The binder, a nanobody, covered a patch of an archaeal adenosylmethionine decarboxylase where strands bearing aromatic side chains met a loop rich in small residues and prolines. All structures and outcomes here were computed rather than measured, so every effect on binding is a prediction.

Target sequence: MHIMVDYTGFFPTVDNAADWMINLMNRVIDESTALRVHSHIEEFDGATSPPGFAAVVLLDESHLTAHCYSQKGWLSIDCFTCGSTDTAAIITAMEAAIKAASPSLKLEKRHSENRFIIG

Starting binder: QVQLQESGGGLVQAGGSLRLSCAASGTLTEDEEDGWYRQAPGKQREWVAGIDYDGTTYYADFVKGRFTISRDNAKNTVFLQMNSLKPEDTAVYYCNRHKLFEPGAESPWGKGTQVTVSS

Predicted complex (target, then binder):
Amino acid sequence: MHIMVDYTGFFPTVDNAADWMINLMNRVIDESTALRVHSHIEEFDGATSPPGFAAVVLLDESHLTAHCYSQKGWLSIDCFTCGSTDTAAIITAMEAAIKAASPSLKLEKRHSENRFIIG
Amino acid sequence: QVQLQESGGGLVQAGGSLRLSCAASGTLTEDEEDGWYRQAPGKQREWVAGIDYDGTTYYADFVKGRFTISRDNAKNTVFLQMNSLKPEDTAVYYCNRHKLFEPGAESPWGKGTQVTVSS
């Protein structure tokens, strides 16, 4: 299952949104049935595009990602999981924590897709 | 490929105002942003402000309501009104069109326009 979610109004009341996000992503995955393999975050300084970050948590045969334009308050989350892992539960946990830190968070778009379907 | 041309820079005393212009060769599309960036001597270029297709505006924290980005769709021109200028605002100012969430999708960088704020 692959779930993609777009938000606006992402202005968390934390000192470093990038560090906060990767720590949240790691915690949510570690509390799930998914196995975390690696995680990484890149901050973008605004030299060629609006500033923000891109974060990834690599799961056993899967992933959780977050992309942000921090001054625009835009946040996109993408979660792809295989097997019995509950993709929607991961997204629900992420959204609840993010909304708590950023009450102005507004859901703009949500899409779910089954992958590796061969007709 | 769209071309963007900056103008309107100059020498101004601290506390003064200046309006920059950015003439574009084509219209903005739904997934694009026009943005102003600046680069001071010996510093990295930094994003200052952006305006999206729907006219929503965004600002870097360091401008603190002193700068206003706007667009004249009839003229394909973006403006940066800079008020309460400070010596630290001294930089070459660039405008650039960037396709959001697409790496390397910025338009070609122009020569920029010099803004010098004397104390």

Numbering ran sequentially along each chain, without an antibody scheme. The binder's framework lay against the target loop from D45 to P51, through Y37, Q44, R45, W47 and W109. In the binder's CDR1, E33 formed a salt bridge with target K72, and in CDR2, Y58 rested on target K72 and W74. From CDR3, H98 touched target S49, while L100 and F101 covered the aromatic surface around target Y69 and W74.

## Step 1: positions 52 and 59

The variant with D to E at position 52 and Y to V at position 59 gained predicted affinity over the start. Binder D52 had only grazed target W74, whereas E52 packed against it and formed a salt bridge with target K72. The extra methylene plausibly gave the carboxylate the reach it needed. Position 59 only brushed target Q71 before and after, so the contacts pointed to E52, though neither swap was tested alone. Both were carried forward as the running best.

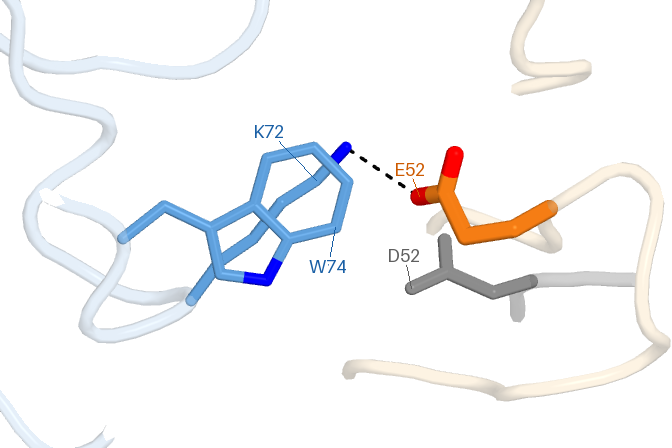
D to E at position 52 beside target K72 and W74, with the old side chain gray, the new one orange and target residues blue. Each close-up shows one of several predicted models, with close polar atoms joined by dashes; the description keeps to bonds found in a majority of the models.

## Step 2: positions 58 and 100

Swapping Y to S at position 58 and L to K at position 100 was expected to lower affinity sharply. Binder Y58 had packed on target K72 and W74 and hydrogen-bonded to the latter, while L100 had lain against target Y69 and W74. The variant could not be placed reliably, leaving its contacts unknown. Losing the ring, adding a charge near K72, or both may have been responsible.

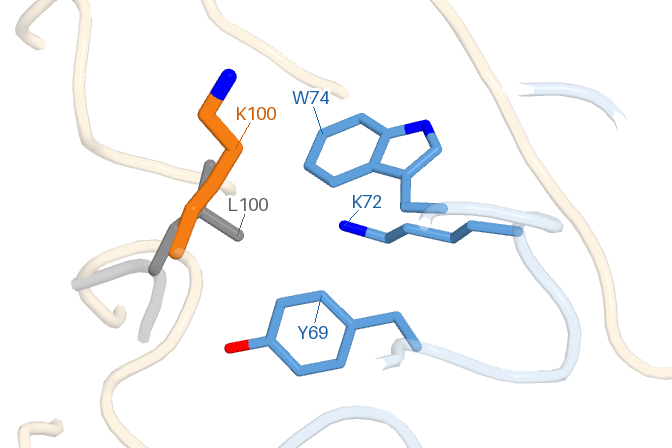
L to K at position 100, overlaid on the earlier pose with target Y69, K72 and W74.

## Step 3: positions 33 and 58

With E to R at position 33 and Y to L at position 58, predicted affinity fell steeply. No dependable pose emerged. Arginine put a positive charge where binder E33 had paired with target K72, and leucine offered target W74 neither a flat ring nor a hydroxyl. Either could have accounted for the loss.

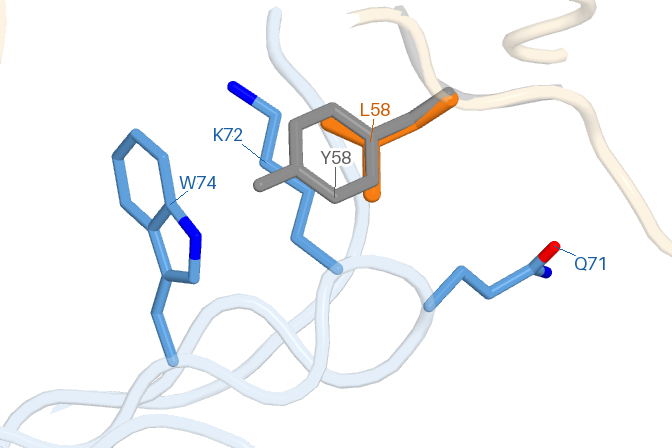
Y to L at position 58, overlaid on the earlier pose with target Q71, K72 and W74.

## Step 4: position 101

One swap was made, F to H at position 101, and the modelled outcome was a decline in binding. Binder F101 had packed against target H67, Y69 and W74, with a backbone hydrogen bond to Y69. H101 held no consistent contact, and a new hydrogen bond from binder H98 to the backbone of target T48 did not compensate. The smaller, more polar ring seemed a poor match for this aromatic surface.

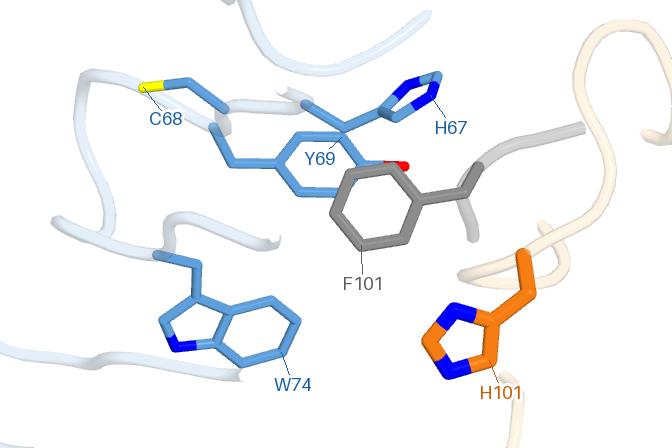
F to H at position 101, with target H67, C68, Y69 and W74.

## Step 5: positions 58 and 106

The variant with Y to F at position 58 and E to S at position 106 kept roughly the same predicted affinity. Binder F58 still packed on target K72 and W74 but gave up the hydrogen bond, suggesting that the ring mattered more than the hydroxyl. Position 106 stayed at the fringe, scarcely reaching target T48. The running best was unchanged.

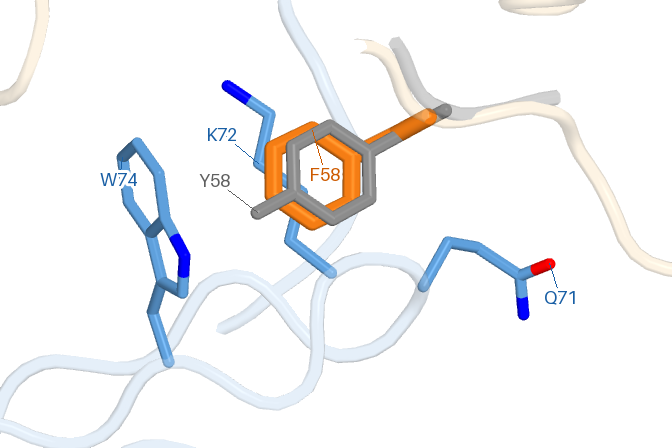
Y to F at position 58, with target Q71, K72 and W74.

## Step 6: positions 33 and 100

Swapping E to I at position 33 and L to Y at position 100 was expected to weaken binding greatly. Isoleucine could not replace the salt bridge to target K72, and tyrosine may have been too bulky for leucine's place against target Y69 and W74. The variant had no trustworthy pose, and the two effects could not be separated.

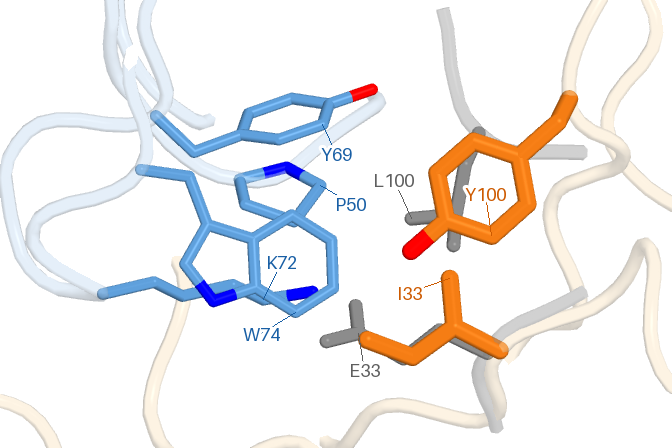
L to Y at position 100 and E to I at position 33, overlaid on the earlier pose with target P50, Y69, K72 and W74.

## Step 7: positions 33 and 100

With E to D at position 33 and L to G at position 100, computed affinity dropped far below that of the running best. The binder's placement became uncertain. Aspartate kept the charge but may have been too short to reach target K72. Glycine removed the side chain that had covered target Y69 and W74, and may also have loosened CDR3.

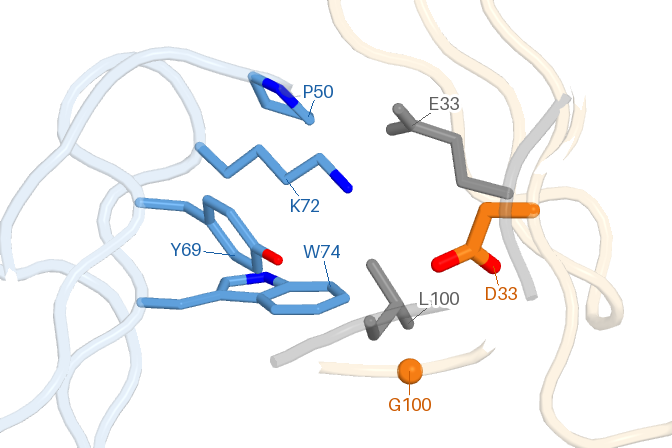
L to G at position 100 and E to D at position 33, overlaid on the earlier pose with target P50, Y69, K72 and W74.

## Step 8: positions 101 and 106

The swaps were F to Y at position 101 and E to R at position 106, and the predicted result was a large decline. No reliable complex was obtained. The added hydroxyl may have fitted badly among target H67, Y69 and W74. Binder E106 had hardly touched the target, but reversing its charge could still have disturbed CDR3.

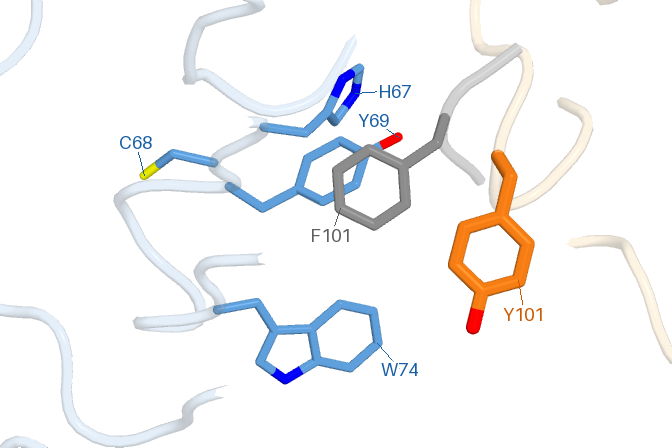
F to Y at position 101, with target H67, C68, Y69 and W74.

## Step 9: position 101

The variant with F to W at position 101 gained predicted affinity. Binder W101 kept the packing on target H67, Y69 and W74 and the backbone hydrogen bond to Y69, and it also reached target C68. The gain belonged to this swap alone, probably because the broad indole covered more of the strand surface. That reading also fitted the loss with the smaller histidine. W101 joined E52 and V59 in the running best.

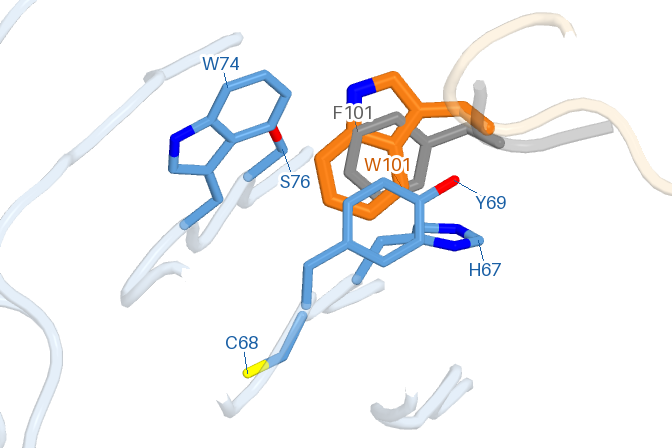
F to W at position 101, with target H67, C68, Y69, W74 and S76.

## Step 10: position 58

Swapping Y to N at position 58 was expected to lower affinity severely. This change alone left the binder without a credible pose. Asparagine could form hydrogen bonds but lacked the broad face that had lain on target K72 and W74. Together with the tolerance of phenylalanine in step 5, this suggested that aromatic packing was the position's main contribution.

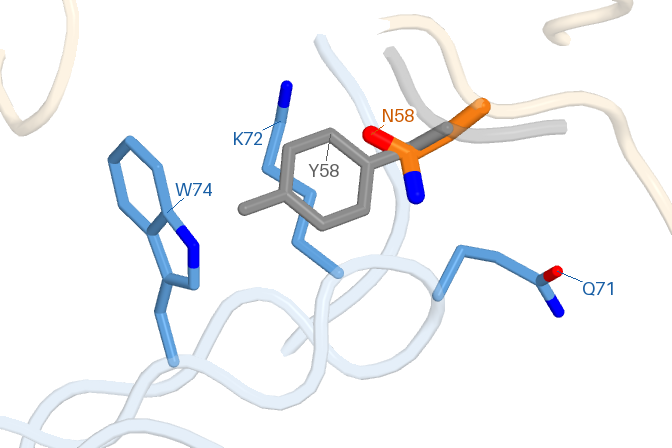
Y to N at position 58, with target Q71, K72 and W74.

## Step 11: positions 58 and 101

With Y to M at position 58 and W to R at position 101, modelled affinity decreased sharply. Flexible chains replaced both the ring on target K72 and W74 and the indole spanning target H67 to Y69. The new contacts could not be established, but neither chain was likely to reproduce that flat packing, and arginine brought a charge that would be costly to bury.

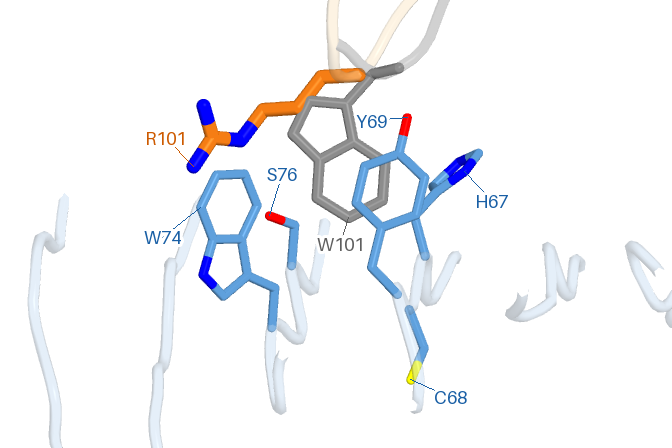
W to R at position 101, overlaid on the earlier pose with target H67, C68, Y69, W74 and S76.

## Step 12: positions 100 and 101

The binder received L to V at position 100 and W to D at position 101, and predicted binding declined heavily. In the running best, L100 had packed only on target W74, while W101 had spread across the strands. The variant found no convincing pose. Trading the indole for a small acid seemed the likelier cause, although the shorter valine may have contributed.

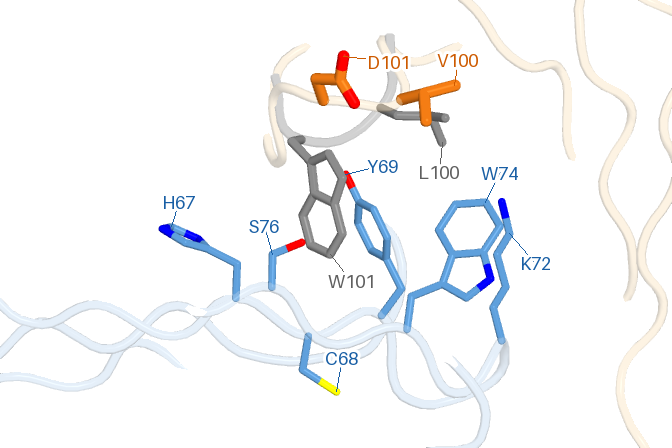
W to D at position 101 and L to V at position 100, with target H67, C68, Y69, K72, W74 and S76.

## Step 13: positions 58 and 100

The variant with Y to F at position 58 and L to R at position 100 gained computed affinity. Binder F58 kept the packing on target K72 and W74 without the hydrogen bond, and R100 lay on W74 as leucine had. These contacts did not explain the gain. Arginine can interact favorably with an indole face, and F58 had looked neutral in step 5, but R100 was never tested alone. Both swaps entered the running best.

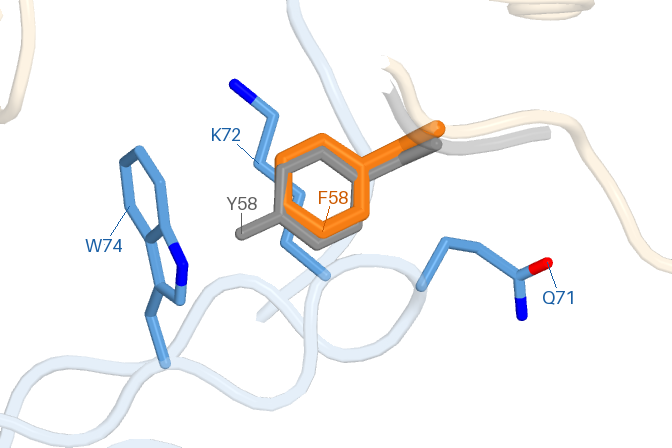
Y to F at position 58, beside target Q71, K72 and W74.

## Step 14: positions 98 and 101

Swapping H to D at position 98 and W to F at position 101 was expected to cut affinity drastically. In the running best, binder H98 had packed on target S49, P50 and Y69 and hydrogen-bonded to Y69, while W101 had covered target H67, C68 and Y69. The variant's pose was unresolved. Since F101 had supported a pose earlier, suspicion fell more on the aspartate, though the reversion probably cost something too.

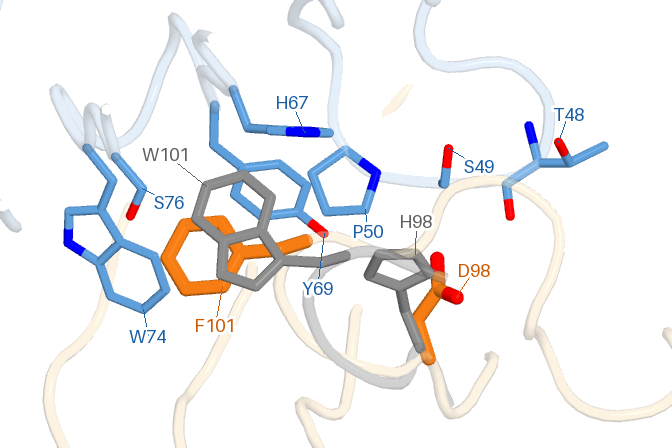
W to F at position 101 and H to D at position 98, overlaid on the earlier pose with target residues including S49, P50, H67 and Y69.

## Step 15: positions 58 and 104

With F to N at position 58 and G to R at position 104, predicted affinity fell a long way. The binder could not be positioned with confidence. Asparagine again removed the ring from target K72 and W74, which had been damaging by itself in step 10. Binder G104 had only skimmed target T48 and S49, and any separate effect of arginine there remained unknown.

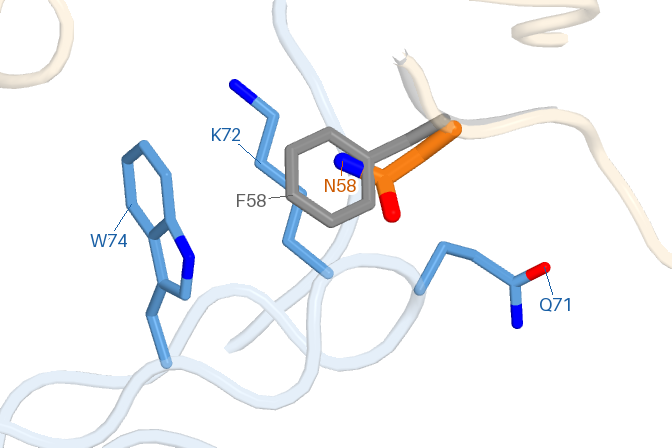
F to N at position 58, overlaid on the earlier pose with target Q71, K72 and W74.

## Step 16: positions 52 and 98

The swaps were E to R at position 52 and H to L at position 98, and the computed outcome was a steep decline. Arginine replaced a salt bridge to target K72 with likely repulsion, and leucine could not make histidine's hydrogen bond to target Y69. No settled pose was available to check either explanation.

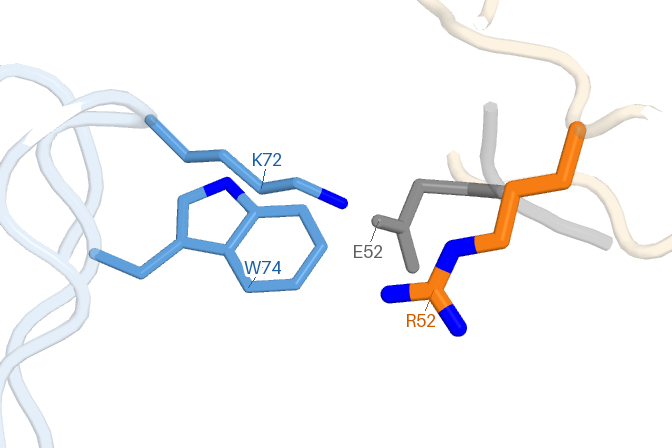
E to R at position 52, with target K72 and W74.

## Step 17: position 58

The variant with F to Q at position 58 lost much of its predicted affinity and had no reliable pose. Glutamine was longer than asparagine but apparently no better at replacing a ring against target K72 and W74. The running best stayed as it was.

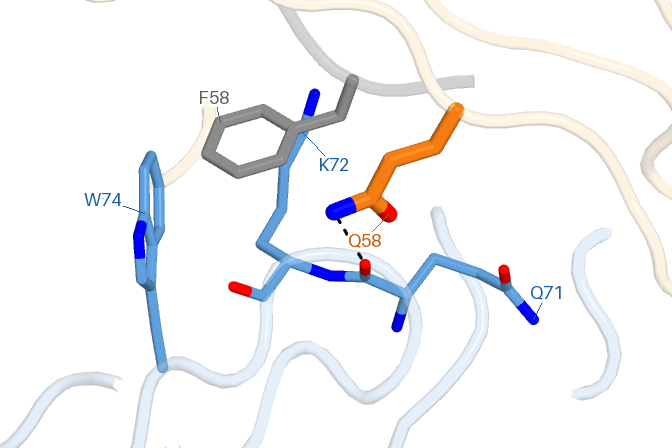
F to Q at position 58, with target Q71, K72 and W74.

## The resulting design

The best design overall came from step 13 and carried E52, V59, W101, F58 and R100. Its predicted binding was far better than that of the start, although the modelled interface was only moderately confident.

Final binder: QVQLQESGGGLVQAGGSLRLSCAASGTLTEDEEDGWYRQAPGKQREWVAGIEYDGTTFVADFVKGRFTISRDNAKNTVFLQMNSLKPEDTAVYYCNRHKRWEPGAESPWGKGTQVTVSS

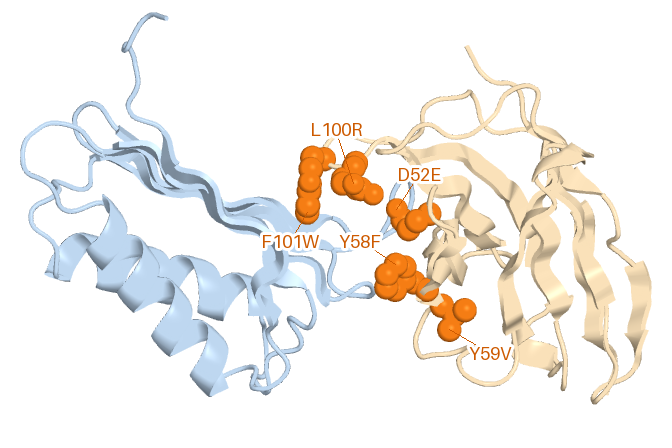
The whole final complex, with the target pale blue, the binder pale orange and the side chains that differ from the start as orange spheres.

The predictions favored a binder that laid rings on the target's aromatic surface. The firmest evidence came from single swaps at binder positions 58 and 101. Position 58 wanted F or Y against target K72 and W74, and position 101 did best with W across target H67, C68 and Y69.

Paired swaps gave more tentative support to glutamates at binder positions 33 and 52, both bridging to target K72. The same held for binder H98 against target S49, P50 and Y69, and for R or L at position 100 on target W74. Binder Y37, R45, W47 and W109 held the target loop, joined in the final design by the backbone of A105, but none of these was varied.

The predictions argued most directly against N or Q at binder position 58 and H at 101. With less certainty, they also favored avoiding other nonaromatic residues at 58, charged residues at 101, replacement of E33 or H98, and a positive charge at either position that paired with target K72.